# Reading a nanobody's interface with an AIG2-like protein

The target is a gamma-glutamylcyclotransferase AIG2-like domain-containing protein from Flavobacteriaceae, possibly just one domain of it: MHVFVYGTLMNDFKNSIAEFLRNNSTFIGKGITNGEIYDLGSFPGAVFDENSFNTIYGEVYKITSNIEAVISALDTYEGINDPTFNYYEKKEAFIQVHTTQIKASVYHFKKCPNGFKRIESGDYSKYLDSF

The starting binder is a nanobody (VHH): EVQLVESGGGLVQPGGSLRLSCAASGFKFRRYAMSWVRQAPGKGLEWIGRIFPRGTTDYNPSLESLVTISRDNSKNTLYLQMNSLRAEDTATYYCAREHYKAPRYGDLEALDVWGQGTTVTVSS

Predicted starting complex, target first:
Amino acid sequence: MHVFVYGTLMNDFKNSIAEFLRNNSTFIGKGITNGEIYDLGSFPGAVFDENSFNTIYGEVYKITSNIEAVISALDTYEGINDPTFNYYEKKEAFIQVHTTQIKASVYHFKKCPNGFKRIESGDYSKYLDSF
Amino acid sequence: EVQLVESGGGLVQPGGSLRLSCAASGFKFRRYAMSWVRQAPGKGLEWIGRIFPRGTTDYNPSLESLVTISRDNSKNTLYLQMNSLRAEDTATYYCAREHYKAPRYGDLEALDVWGQGTTVTVSS
Repeated sequence: MHVFVYGTLMNDFKNSIAEFLRNNSTFIGKGITNGEIYDLGSFPGAVFDENSFNTIYGEVYKITSNIEAVISALDTYEGINDPTFNYYEKKEAFIQVHTTQIKASVYHFKKCPNGFKRIESGDYSKYLDSF
Repeated sequence: EVQLVESGGGLVQPGGSLRLSCAASGFKFRRYAMSWVRQAPGKGLEWIGRIFPRGTTDYNPSLESLVTISRDNSKNTLYLQMNSLRAEDTATYYCAREHYKAPRYGDLEALDVWGQGTTVTVSS
């Protein structure tokens, strides 16, 4: 089970859910995929689109222990099936890691992105560090 | 060693203005939304507003005309400007760090690190 994270679950962010992911996973590598990423205020939202010319940067983890518990924690953190925090849906995407493509679960931003600032670089960490 | 330290409280006359500061340390301040919250004597906590990393703000609608939140990421400092102060604005004012997934205005449970507070007294 592989997951690709591009926001506040990345290693560069201090987060108990991210730490739970990392403690039960192997870090596969930094990855890229096609799509756009938007600034939603306190967190980003990525629209995964294999036909896009834009890039999303993130991290790929292989969950190796406590798999159901880790997935449940990630889904809860991302609001899957939460009517009061309803920005994402789970999908699969192919993530390029070095010379390999890996199929991973992603949290796709399912709302209309109009009105949100697009992060042109596709790199949320670098975007936040520019401020 | 994550810390938030408020300052700038004190005695002010009705109609006056005051700017509170919140010094942050031990974390990457520029990556977090930050909130101000107040507690009047004998009352519950009242969320004032928040400021996102990019600098955009959300305010409690009842306080929006009275306050301005700003931040200086180079100084790791959060500010609260208050104008036209009234006796009912007497309170302890807290800054707080927002957990990343705090999507709702007024969600105090989303605030994971709090300062000790600074007291503002509005009195003649």

Numbering runs sequentially along each chain, not by an antibody scheme. All structures and outcomes here come from computation, and no affinity has been measured.

The site mixes charged and aromatic residues. The binder's CDR1 loop meets target D12, F13, L128 and D129, while CDR2 lies against target D39, G41, S42 and F131. CDR3 reaches a patch where target F43, Y77, F85 and Y88 accompany the acidic E78.

Each trial mutates the template, meaning the best design so far, and its mutations carry forward only if it comes out ahead. All mutations are in the binder.

## CDR2 and the target's F85 patch

Trial 1 is K28R+F52S. In CDR1, K28 forms a salt bridge with target D12, and in CDR2, F52 rests against target G41 and S42. The pair comes out far behind in the prediction. The model finds no reliable binding arrangement, so there are no new contacts to inspect. Serine may offer too little packing surface, but K28R could also contribute.

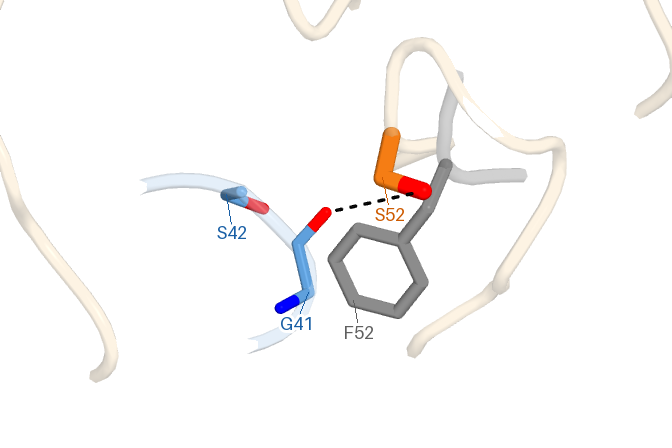
F52S near target G41 and S42, with the old side chain in gray, the new one in orange and target residues in blue. Dashes in these pictures mark polar contacts in a single prediction; the text counts only contacts that most of the models share.

Trial 2, F52V+P103Y, replaces the same phenylalanine along with a CDR3 proline that touches target F85. This is a better predicted binder and becomes the template. V52 still touches target G41, while Y103 lies against target F43, T84 and F85 and hydrogen-bonds to T84. An aromatic ring plausibly covers these phenylalanines better than proline can, though the credit cannot be divided between the mutations.

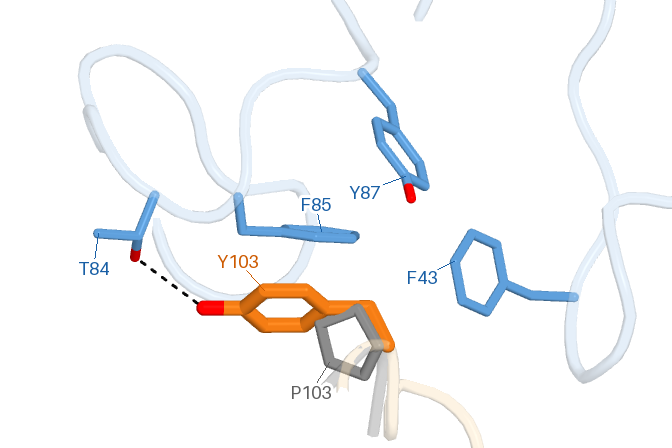
P103Y beside target F43, T84, F85 and Y87.

Trial 3, Y105P, changes a CDR3 residue with no lasting target contact. Predicted binding is essentially unchanged, so the template stays. Proline makes no steady contact either, and despite some shifts among its neighbors, the position appears tolerant.

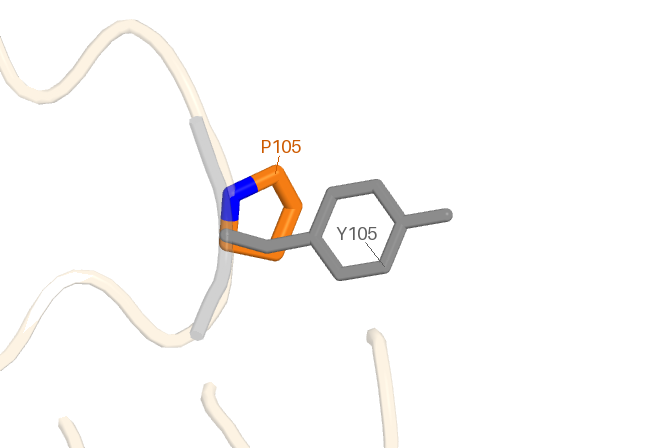
Y105P, with no target residue near enough to draw.

## CDR3 and the surface around target E78

Trial 4 is R54A+Y100P. In CDR2, R54 pairs with target D39 and touches target K117 and F131. In CDR3, Y100 sits against target T8, F13 and N15. The combination is predicted to weaken binding greatly. A54 retains only target F131, and P100 loses target F13. Proline removes an aromatic ring and restricts the backbone, which may distort CDR3, but its effect is not separated from that of R54A.

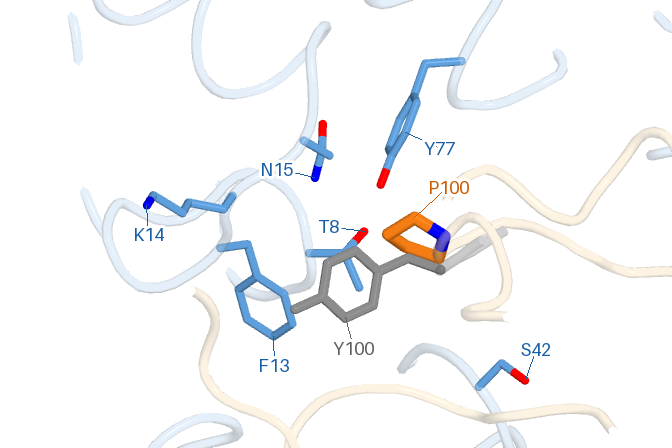
Y100P among target T8, F13, N15 and Y77.

Trial 5, E98Q+K101W, stays within CDR3. E98 only grazes target S42. K101 lies along target F43, Y77 and F85, forms a salt bridge with target E78 and hydrogen-bonds to target Y88. The variant is a much poorer predicted binder, and the model cannot place it with confidence. Lysine's hydrocarbon stem suits the rings and its charged tip suits the acid, so losing it is a reasonable suspect, although E98Q is never tested alone.

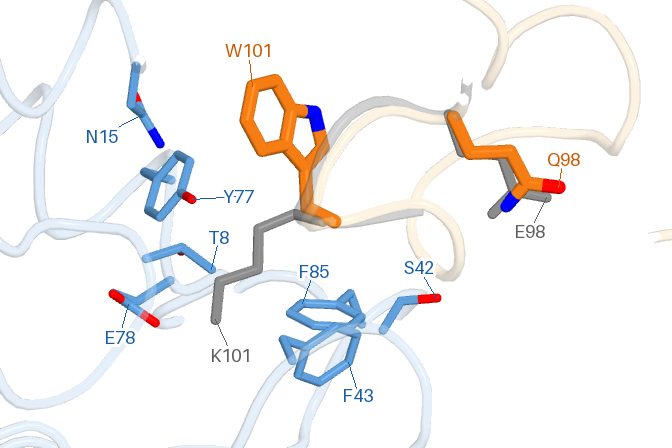
E98Q+K101W with target S42, F43, Y77, E78 and F85.

Trial 6, R31S+K101E, changes that lysine together with R31 in CDR1. The arginine forms salt bridges with target D12 and D129, hydrogen-bonds to the D12 backbone and leans on target F13 and L128. The prediction puts this design far behind, with no dependable complex. Glutamate may be repelled by target E78, and serine is probably too small to cover the arginine's footprint.

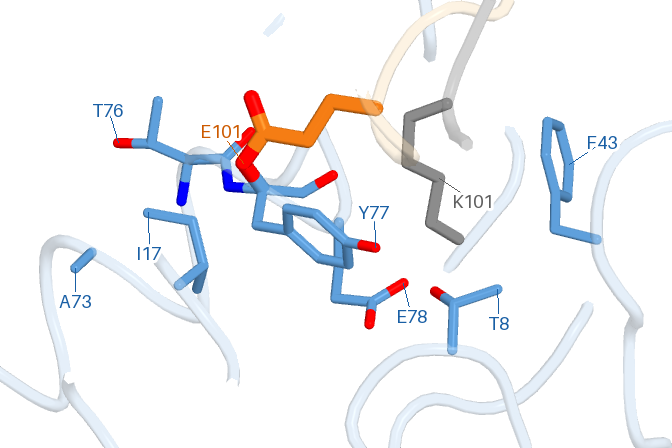
K101E near target F43, T76, Y77 and E78.

Trial 7, R31M+K101Y, replaces the same two salt-bridging residues. It is predicted to diminish binding, though less severely. M31 touches target D12, F13 and L128 without the polar bonds. Y101 fits against the aromatic patch and hydrogen-bonds to target E78, while binder Y103 loses target T84. Both replacements preserve packing, which may partly offset the missing charges.

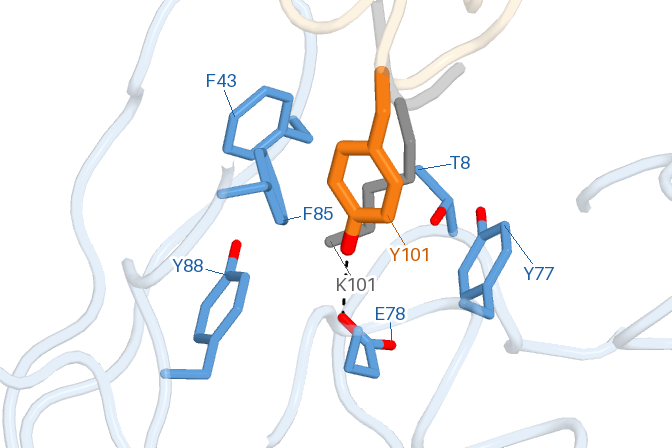
K101Y with target F43, Y77, E78, F85 and Y88.

In trial 8, V52T+Y100I, the valine starts against target G41 and the tyrosine against target T8, F13 and N15. Predicted binding weakens sharply, and no trustworthy pose emerges. Threonine adds polarity at a packing position, and branched isoleucine is a poor mimic of a flat ring. Either could matter.

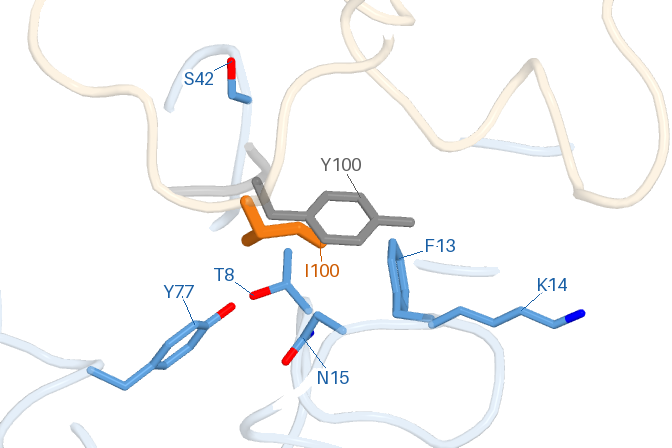
Y100I beside target T8, F13, N15 and Y77.

Trial 9 is Y103S+R104N. Y103 covers target F43, T84 and F85, whereas its CDR3 neighbor R104 has no persistent contact in this template. The result is a poorer predicted binder. S103 reaches only target F85, N104 stays unengaged, and binder K28 loses its salt bridge to target D12. The missing ring is the likelier cause, though the trial does not isolate it.

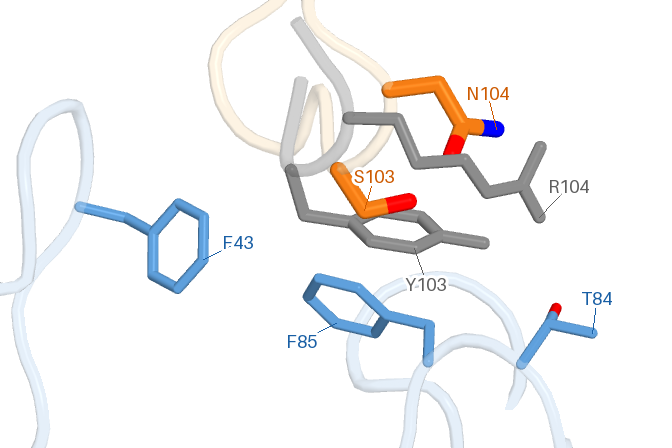
Y103S+R104N near target F43, T84 and F85.

Trial 10, K101L, changes only the lysine that links the aromatic patch to target E78. It comes out far behind in the prediction. Leucine touches target Y77 and E78 but makes neither the salt bridge nor the hydrogen bond to target Y88. Hydrophobic character alone appears insufficient here.

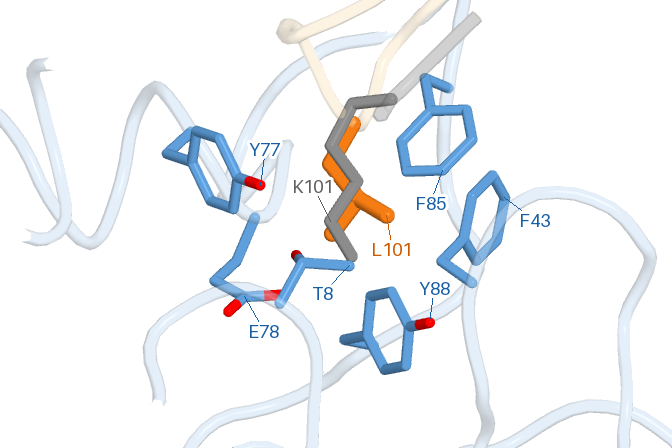
K101L among target F43, Y77, E78 and Y88.

Trial 11, K101T, puts a short polar residue in that same spot. This too is predicted to diminish binding greatly. Threonine contacts only target Y77, which suggests that a hydroxyl helps little without the reach to engage target E78.

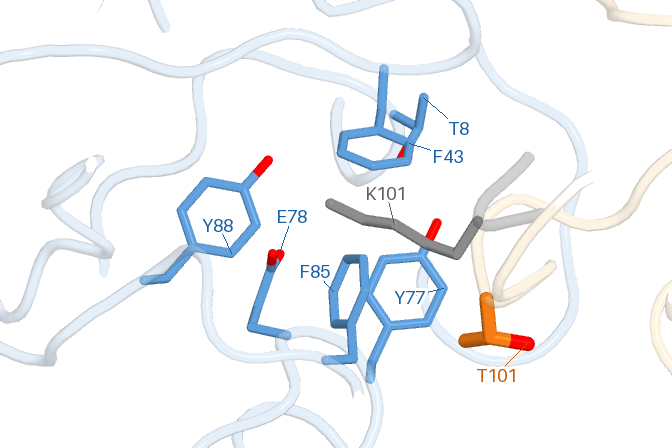
K101T among target F43, Y77, E78 and Y88.

## CDR1, CDR2 and the helix at target L128

Trial 12 is R30Y+Y103W. In CDR1, R30 touches target D129 and hydrogen-bonds to its backbone, while Y103 covers the target F85 patch and bonds to target T84. The design comes out about level in the prediction and is not kept. Y30 touches target L128 and hydrogen-bonds to target D129. W103 keeps target F43 and F85 but loses T84. Another aromatic seems acceptable at binder position 103, unless the mutations offset each other.

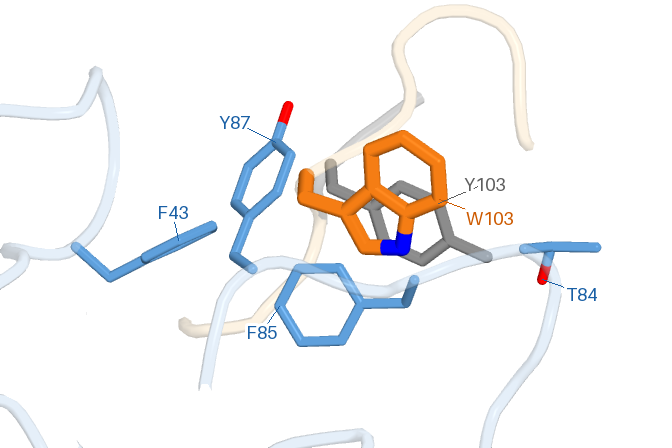
Y103W beside target F43, T84, F85 and Y87.

Trial 13, R31F, replaces the arginine that bridges target D12 and D129 and rests on target F13 and L128. It is predicted to boost binding and joins the template. The ring contacts all those residues plus target S125, without any salt bridge. CDR3 also adjusts, with binder Y100 trading target T8 and F13 for target Y77. Despite the flanking acids, filling the space by target F13 and L128 apparently matters more than pairing charges.

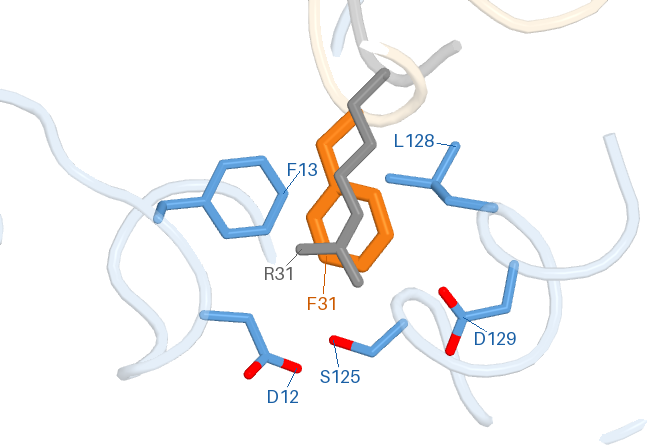
R31F with target D12, F13, S125, L128 and D129.

Trial 14, R54S, shortens the arginine that pairs with target D39 and touches target F131. The prediction shows little difference, so the template keeps R54. Serine holds the target F131 contact and gives up the salt bridge, which therefore seems dispensable. That also points toward Y100P as the main problem in trial 4, although the template and the substitution differ.

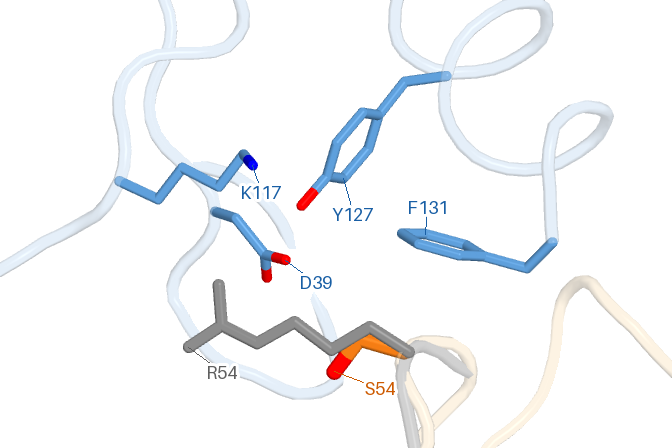
R54S near target D39, K117, Y127 and F131.

Trial 15 is F31N+P53E. F31 fills the space by target F13 and L128, and P53 in CDR2 also touches that leucine. The variant is a far poorer predicted binder, with no convincing docked structure. Both mutations put polar groups by a hydrophobic surface, a plausible explanation that cannot be checked against contacts.

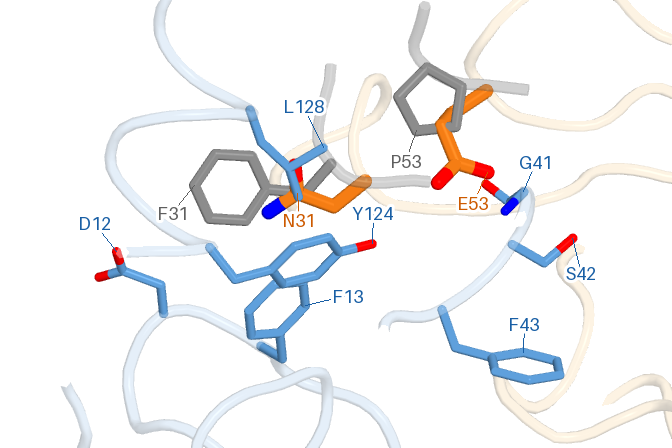
F31N+P53E with target D12, F13, S42 and L128.

Trial 16, F31Y+Y105P, adds a hydroxyl to the ring lying by target F13, L128 and D129, and revisits the noncontacting CDR3 tyrosine. It comes out ahead in the prediction, and both mutations carry forward. Y31 preserves the ring's contacts and adds a hydrogen bond to target D129, while P105 has no steady partner. Binder E98 also regains a hydrogen bond to target S42. Since Y105P alone is neutral on an earlier template, F31Y probably supplies the gain.

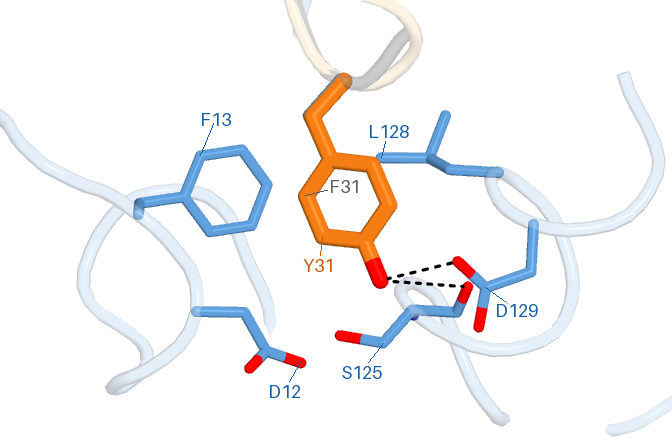
F31Y with target D12, F13, S125, L128 and D129.

Trial 17, P53L+R54A, changes the proline on target L128 and the arginine on target D39 and F131. The pair is predicted to weaken binding greatly and is dropped. L53 touches target S42 and L128, and A54 keeps only target F131. Elsewhere, binder Y32, V52 and Y103 lose packing against target F13, S42 and T84, respectively. Given the tolerance for R54S, replacing proline may be what unsettles the fit, but neither mutation is tested alone.

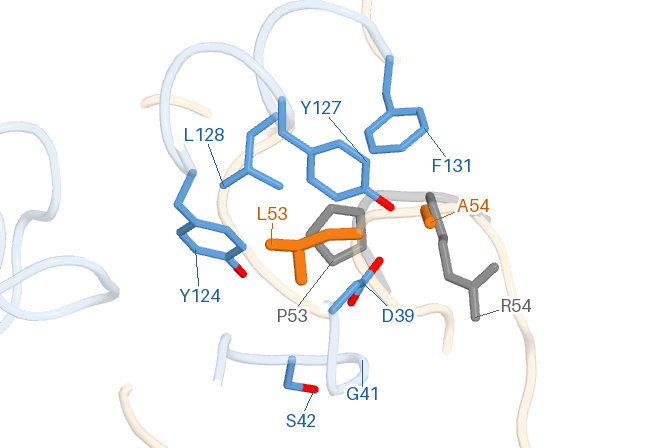
P53L+R54A near target D39, S42, L128 and F131.

## The whole interface

The best design overall is the template from trial 16. It differs from the start by R31Y+F52V+P103Y+Y105P and is a far better predicted binder, with a confidently modelled interface.

Its sequence is: EVQLVESGGGLVQPGGSLRLSCAASGFKFRYYAMSWVRQAPGKGLEWIGRIVPRGTTDYNPSLESLVTISRDNSKNTLYLQMNSLRAEDTATYYCAREHYKAYRPGDLEALDVWGQGTTVTVSS

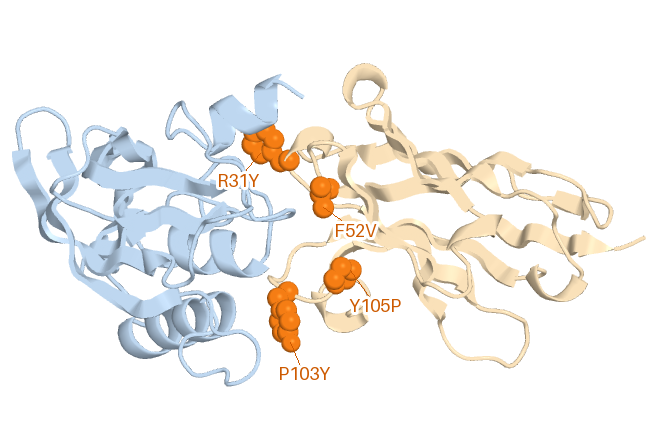
The whole final complex, with the target in pale blue, the binder in pale orange and the side chains that differ from the start as orange spheres.

The predictions most clearly favor lysine at binder position 101, where it runs along the target's aromatic rings to reach target E78 and Y88. At binder position 31 they favor an aromatic against target F13 and L128, probably best a tyrosine that also bonds to target D129. Paired mutations give softer support for an aromatic at binder position 103, tyrosine at 100, proline at 53 and a nonpolar residue such as valine at 52. Binder positions 54 and 105, and perhaps 30, look more forgiving.

By the same predictions, avoid shortening K101 or removing its charge, putting small polar residues at binder positions 31, 52 or 103, and replacing P53 or Y100. Judge each salt bridge separately: every design that gives up the lysine's bridge to target E78 falls behind, whereas those made by binder R31 and R54 can go without a predicted penalty.